Researcher: The target is a DUF4240 domain-containing protein from Actinomycetes: MTQWEADGRDGETGRGAAGAGGDGAQPRDPRLAAELLRRMAEDQRLRQIPYDRWTEEIRAELRRIDEENTAWLKGVTQAHGWPGHSLVGREAATAAWLLAQHADHAFQDRARELLTTAVVAGDADPVHLAYLTDRCLTNFGEPQRYGTQYYDPGDGGGIRLYPVADPENLDSRRAALGLGPQAEYDARIRGETG

The starting nanobody, numbered sequentially like the target, is: EVQLVESGGGLVQPGGSLRLSCAASGFTFSSYRMSWVRQAPGKGLEWIGVIGFGGGAFYNPSLKSLVTISRDNSKNTLYLQMNSLRAEDTATYYCARQSPGDILFSSGGLDIWGQGTTVTVSS

In silico complex, binder last:
Amino acid sequence: MTQWEADGRDGETGRGAAGAGGDGAQPRDPRLAAELLRRMAEDQRLRQIPYDRWTEEIRAELRRIDEENTAWLKGVTQAHGWPGHSLVGREAATAAWLLAQHADHAFQDRARELLTTAVVAGDADPVHLAYLTDRCLTNFGEPQRYGTQYYDPGDGGGIRLYPVADPENLDSRRAALGLGPQAEYDARIRGETG
Amino acid sequence: EVQLVESGGGLVQPGGSLRLSCAASGFTFSSYRMSWVRQAPGKGLEWIGVIGFGGGAFYNPSLKSLVTISRDNSKNTLYLQMNSLRAEDTATYYCARQSPGDILFSSGGLDIWGQGTTVTVSS
Repeated sequence: MTQWEADGRDGETGRGAAGAGGDGAQPRDPRLAAELLRRMAEDQRLRQIPYDRWTEEIRAELRRIDEENTAWLKGVTQAHGWPGHSLVGREAATAAWLLAQHADHAFQDRARELLTTAVVAGDADPVHLAYLTDRCLTNFGEPQRYGTQYYDPGDGGGIRLYPVADPENLDSRRAALGLGPQAEYDARIRGETG
Repeated sequence: EVQLVESGGGLVQPGGSLRLSCAASGFTFSSYRMSWVRQAPGKGLEWIGVIGFGGGAFYNPSLKSLVTISRDNSKNTLYLQMNSLRAEDTATYYCARQSPGDILFSSGGLDIWGQGTTVTVSS
């Protein structure tokens, strides 16, 4: 189980509905799907430890895992574009998205472009694109669109929501993607980071 | 070795201005978000702001009219411009590197800190 599925009362439509299409939907590349799931499990293993308990040894191991997974995922995307639902299935596509969330900033921009193409084709989850879009915006220094990104100011006061563009319409933008109100997500993030 | 070294602190009269610098070395500066944080004597840490690698910055709302954060990626240098300084702005000012993003954050916590530079605003 991934931490992004803990936000999943908003994003669960992509995950919870994955099986709704019936048993005839098989990934075209089941070996790639299995490898994505294996790498997601490795990505998540140390991330089960609460964030406030991460030691430098844990952070170093996570960096190593993320770098290895990123190098591998770059090769996948060079060969296939975004590994969408038709290629790898919904769960493994979620794994690819999680690996991209932990990648370097330059690859995240490229991944966002590829994921956009897949979403337009109906082959990827728009919620994943919303998260990656917000990640890329906040990395660059621009306000986010969907309220998915937080930061730690380093002042001992805990995490803060990264500034959101057009905040009056935030919940409408989230609702259009099937996400719940930002305040509910905020409460869950604060309970799980604490 | 990863290092951040602040400079430009000193004594300033009320109403004055000061520009702090932070020289970065040992890492790819242009790939990191950077922050300024201050600590007044006897007080806790106060976040000033954060700047993305593209130059967009976000500020503590209570300090927004006082400060401007900028960076020069070609010189591996972060800047803090402070204007209209008052006695309550007396503090040690730290630059800090934001760790790369995590599952829940656009960036992690502040993983590398400078030694700080002291600004004293005194009449």

Modeller: All structures and outcomes here are computed predictions, not laboratory measurements.

Researcher: The first design changes binder leucine 104 to glycine and serine 107 to isoleucine, both in CDR3. What happens?

Modeller: Leu104 rests against target Ile189, and Ser107 grazes target Tyr150, Tyr151 and Asp152. Predicted affinity increases, making this the parent for further changes. Gly104 only brushes target Tyr150, and Ile107 target Asp152, but the pose shifts: binder Phe105 leaves target Tyr51 for Tyr162 and gains a backbone hydrogen bond with Asp152. The loop may settle better, though neither change can be credited alone.

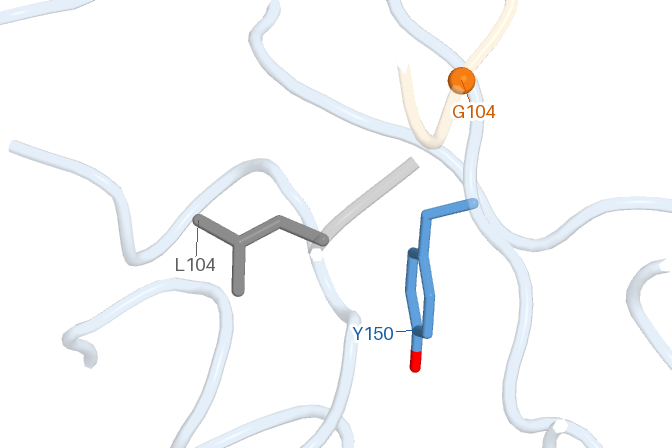
Leucine 104 to glycine near target Tyr150, with the old binder overlaid on the new pose, old side chain gray, new residue orange and target blue. Only one of the repeated predictions is pictured each time, with dashes for its possible hydrogen bonds; the description keeps to bonds found in a majority of the models.

Researcher: What about glycine 52 to arginine with phenylalanine 105 to tyrosine?

Modeller: Gly52, in CDR2, lightly touches target Asn139, Phe140 and Gly141, while Phe105 lies against target Thr138, Tyr151 and Tyr162. The design ranks far lower, with no reliable pose. Either larger side chain might crowd the interface.

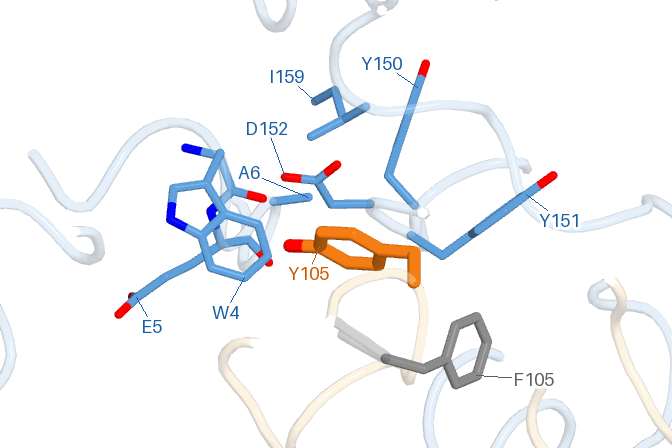
Phenylalanine 105 to tyrosine, overlaid on the parent's pose near target Tyr150, Tyr151 and Asp152.

Researcher: And proline 100 to alanine with glycine 101 to serine, in CDR3?

Modeller: Pro100 skims the target around His105, and Gly101's backbone hydrogen-bonds to target Arg47. The pair is predicted to be harmless but brings no gain, so the parent stays. Ala100 has no steady contact and Ser101 merely grazes Arg47, suggesting the old contacts contribute little here.

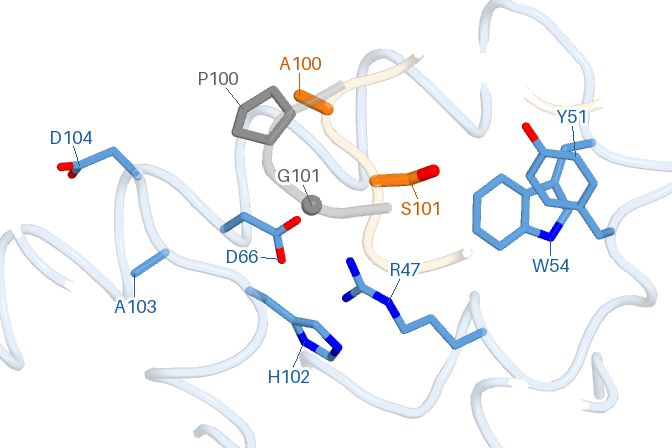
Proline 100 to alanine and glycine 101 to serine, near target Arg47, His102 and Asp104.

Researcher: How do phenylalanine 53 to serine and glycine 108 to valine fare?

Modeller: Phe53, in CDR2, covers target His105, Asn139 and Phe140. In CDR3, Gly108's backbone hydrogen-bonds to target Tyr51 and Arg59. Predicted affinity decreases, and the pose is uncertain. Losing an aromatic ring beside two target rings is a plausible cause, though valine may contribute.

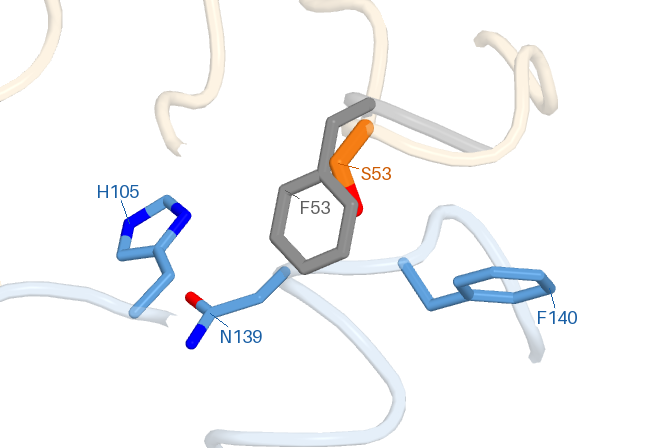
Phenylalanine 53 to serine, beside target His105, Asn139 and Phe140.

Researcher: What of glycine 54 to tyrosine with proline 100 to tyrosine?

Modeller: Gly54, in CDR2, shares a backbone hydrogen bond with target Phe140, and Pro100 sits lightly by target His105. This ranks far below the parent. No dependable pose emerges, so a lack of room for the rings is only a guess.

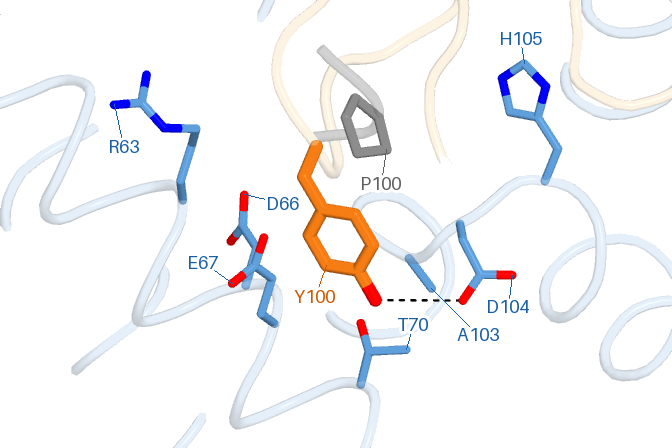
Proline 100 to tyrosine, near target Arg63, Asp66 and Asp104.

Researcher: And serine 31 to phenylalanine alone, in CDR1?

Modeller: Ser31's backbone hydrogen-bonds to target His105. The modelled interface deteriorates. Phe31 meets target Ala106 instead, binder Phe105 loses target Tyr162, and binder Arg97 approaches the like-charged target Arg63. A small hydrophobic contact apparently cannot repay those costs.

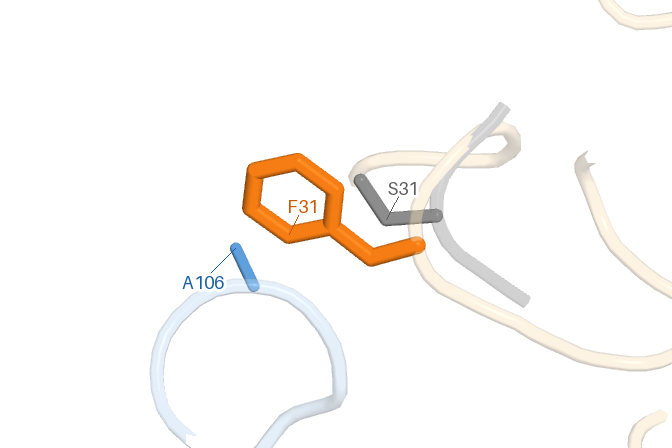
Serine 31 to phenylalanine, beside target Ala106.

Researcher: What does arginine 33 to valine do?

Modeller: Arg33, also in CDR1, lies against target Asn139 and hydrogen-bonds to it. Predicted affinity increases greatly, and this becomes the parent. Val33 nestles against target His105 and Asn139. Binder Asp102 gains a salt bridge to target Arg47 and a hydrogen bond to target His102, while binder Gly101's backbone bonds to target Arg135. Replacing a long, charged side chain with a compact one probably lets CDR3 seat more closely.

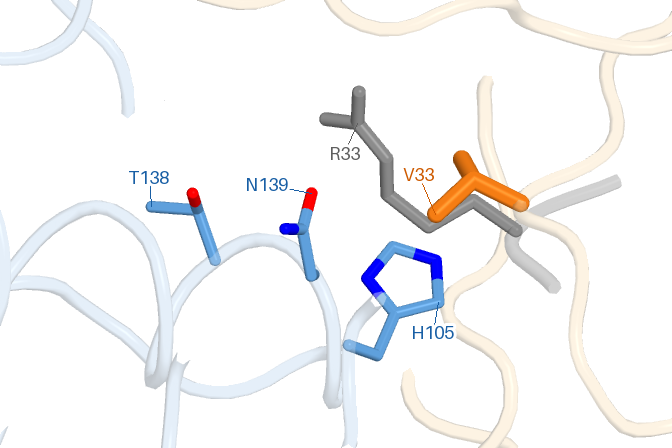
Arginine 33 to valine, among target His105, Thr138 and Asn139.

Researcher: How about phenylalanine 105 to leucine with glycine 108 to leucine?

Modeller: Phe105 now contacts target Thr138 and Tyr162 and pairs with the backbone of Tyr150 and Asp152. Gly108's backbone bonds to target Arg59. The design ranks lower. Leu108 reaches target Tyr51, and Leu105 trades Thr138 for target Tyr151 and loses the Tyr150 bond. Binder Gly54 also loses its backbone bond. Leucine may fill the ring's space poorly, but the changes are not separated.

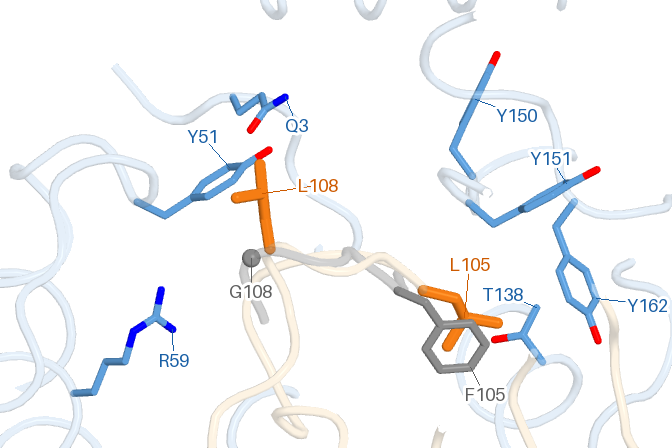
Phenylalanine 105 to leucine and glycine 108 to leucine, near target Tyr51, Thr138 and Tyr162.

Researcher: And phenylalanine 105 to isoleucine with serine 106 to histidine?

Modeller: Phe105 has those same contacts, and Ser106 leans on target Asp152. The pair is predicted to be harmful. His106 adds target Tyr51, but Ile105, like leucine, loses target Thr138 and the bond to Tyr150. That repetition suggests phenylalanine fits better than branched aliphatic side chains.

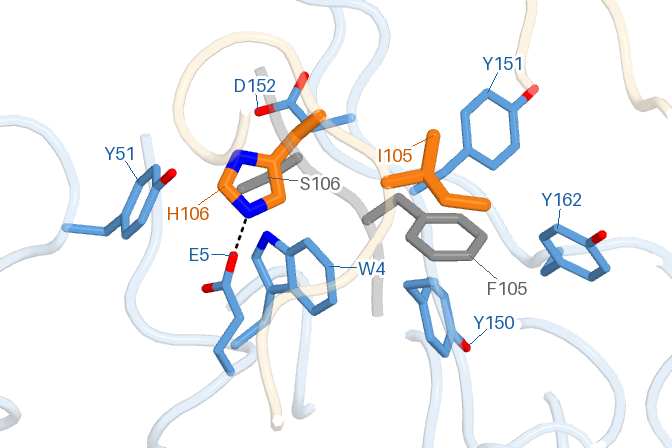
Phenylalanine 105 to isoleucine and serine 106 to histidine, near target Tyr51, Asp152 and Tyr162.

Researcher: What follows from glycine 52 to leucine with proline 100 to alanine?

Modeller: Gly52 borders target Asn139 to Gly141, and Pro100 grazes target Gln101. Predicted affinity decreases sharply, leaving no trustworthy pose. Since Ala100 is tolerated in an earlier design, leucine is the likelier cause.

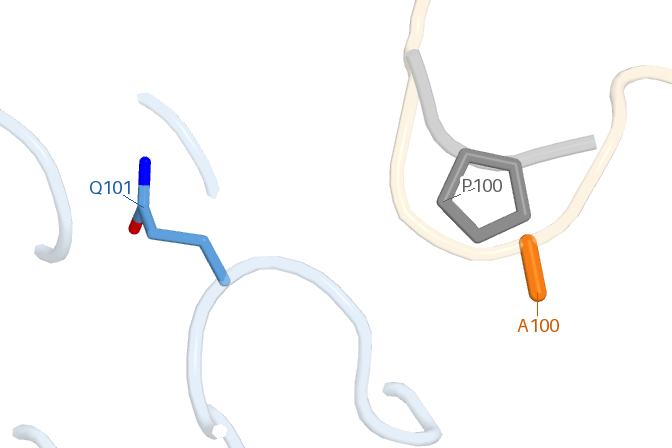
Proline 100 to alanine, overlaid on the parent's pose beside target Gln101.

Researcher: What about glycine 52 to asparagine with phenylalanine 105 to tyrosine?

Modeller: Gly52 borders that same stretch, and Phe105 sits against target Thr138 and Tyr162. The design ranks far lower and cannot be placed reliably. Even a modest polar side chain may be too large at 52, although tyrosine's hydroxyl could also interfere.

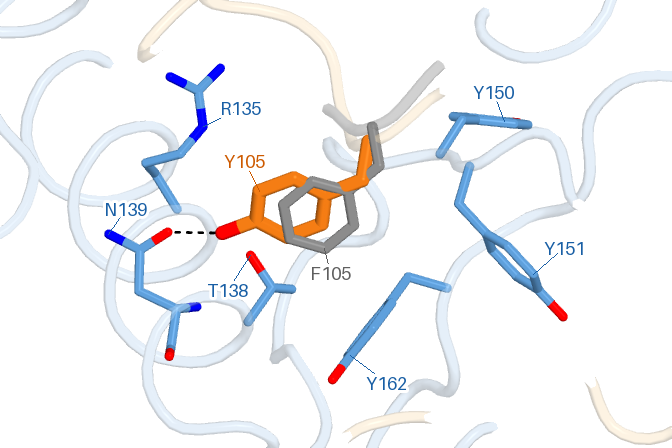
Phenylalanine 105 to tyrosine, near target Arg135, Thr138 and Tyr162.

Researcher: And glycine 56 to alanine with leucine 110 to arginine?

Modeller: Gly56, in CDR2, brushes target Phe140 and Gly141, while Leu110, in CDR3, has no stable target contact. The pair is predicted to be very harmful, with no clear pose. The contacts do not explain why, though either change might disturb a loop's shape.

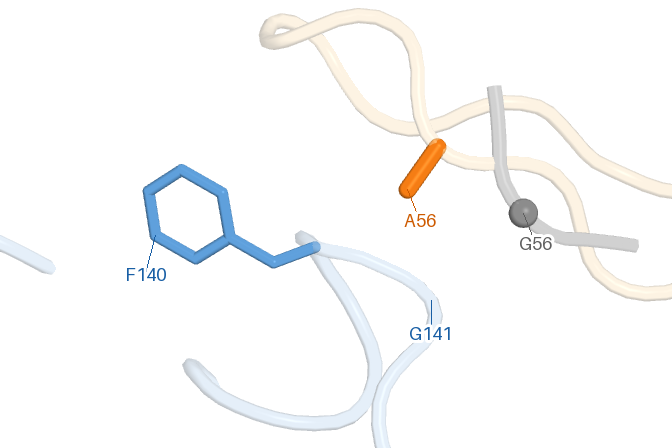
Glycine 56 to alanine, beside target Phe140 and Gly141.

Researcher: How do isoleucine 103 to proline and glycine 108 to tyrosine fare?

Modeller: Ile103 touches target Ile159 and pairs with the backbone of target Tyr150, and Gly108 bonds to target Arg59. The modelled interface improves, giving a new parent. Pro103 meets target Ala6, and its backbone bonds to target Arg135. Tyr108 keeps the Arg59 bond and spreads across target Tyr51, Asp52, Asp152 and Gly154. Broader packing and a stiffer loop may together outweigh losses that include binder Asp102's salt bridge.

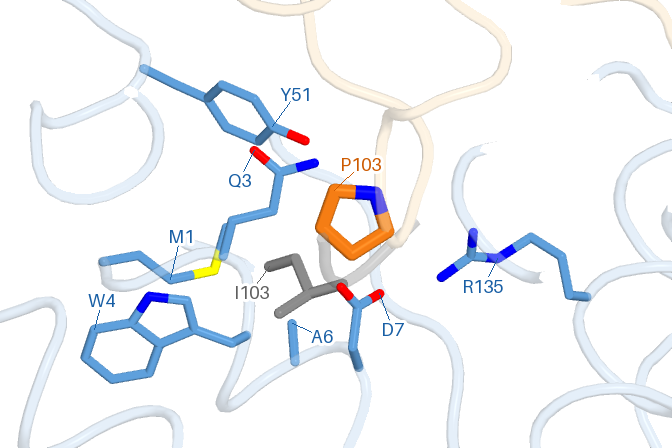
Isoleucine 103 to proline, near target Ala6 and Arg135.

Researcher: What of glycine 52 to leucine with glycine 101 to alanine?

Modeller: Gly52 still skirts target Asn139 to Gly141, and Gly101 grazes target Arg47, Asp66, Gln101 and His102. Predicted affinity decreases steeply, and the pose is unresolved. Every design replacing Gly52 behaves this way, suggesting little room there, although each carries a second change.

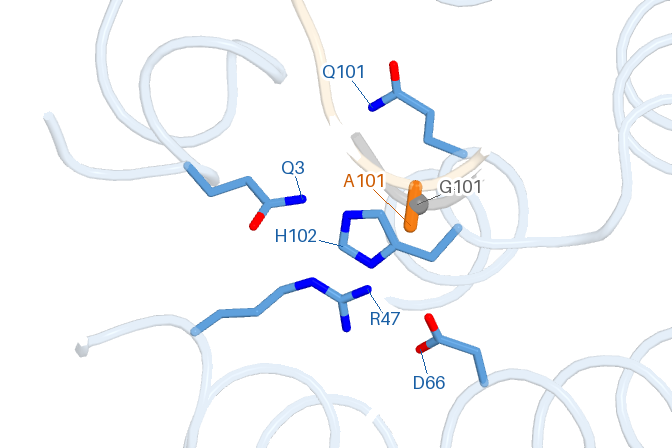
Glycine 101 to alanine, overlaid on the parent's pose near target Arg47, Asp66 and His102.

Researcher: And serine 31 to glutamine with glycine 54 to tryptophan?

Modeller: Their backbones hydrogen-bond to target His105 and Phe140, respectively. The modelled interface deteriorates badly. Gln31 only skims target His105 and Ala106, and Trp54 lies against Phe140. Both hydrogen bonds disappear, and the added bulk seems a poor substitute.

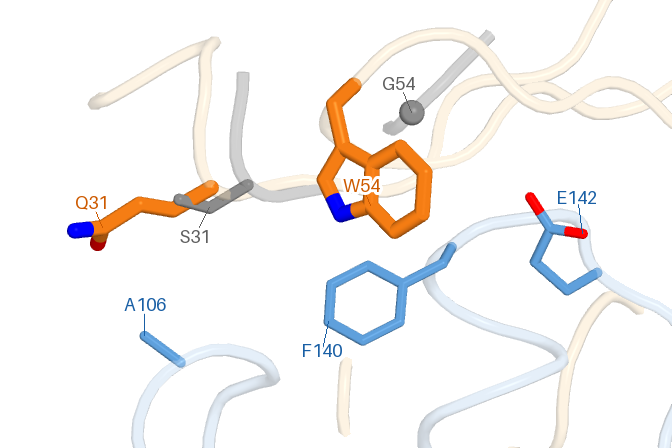
Serine 31 to glutamine and glycine 54 to tryptophan, near target Ala106, Phe140 and Glu142.

Researcher: Which design ranks highest overall?

Modeller: The one carrying Val33, Pro103, Gly104, Ile107 and Tyr108, which ranks far above the start and has a confidently predicted interface: EVQLVESGGGLVQPGGSLRLSCAASGFTFSSYVMSWVRQAPGKGLEWIGVIGFGGGAFYNPSLKSLVTISRDNSKNTLYLQMNSLRAEDTATYYCARQSPGDPGFSIYGLDIWGQGTTVTVSS

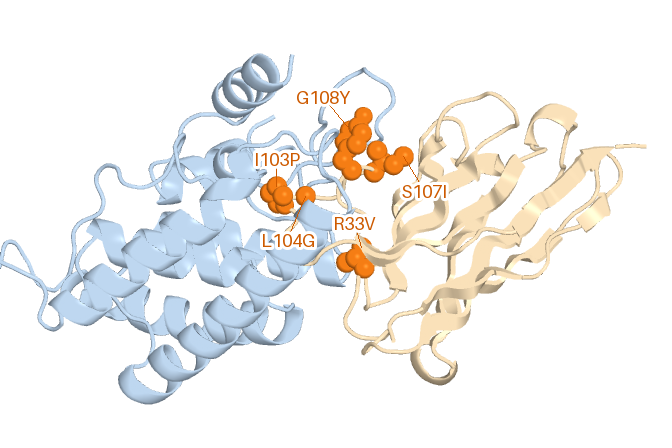
The final complex, with the target pale blue, the binder pale orange and side chains that differ from the start as orange spheres.

Researcher: What does this target want from a binder?

Modeller: Around target His105, Asn139 and Phe140, the predictions favor compact, nonpolar valine over arginine at binder position 33, an aromatic ring at 53, and glycines at 52, 54 and possibly 56. Small Ser31 preserves a backbone bond that both larger replacements lose.

In CDR3, they favor Phe105 against target Thr138 and Tyr162, with binder positions 105 and 107 hydrogen-bonding to the target backbone at Tyr150 and Asp152. Flexible Gly104 with hydrophobic Ile107, and rigid Pro103 with aromatic Tyr108, are supported only as pairs. The predictions argue against enlarging Ser31 or the CDR2 glycines, replacing binder Phe53 or Phe105, and adding bulk at the expense of backbone hydrogen bonds.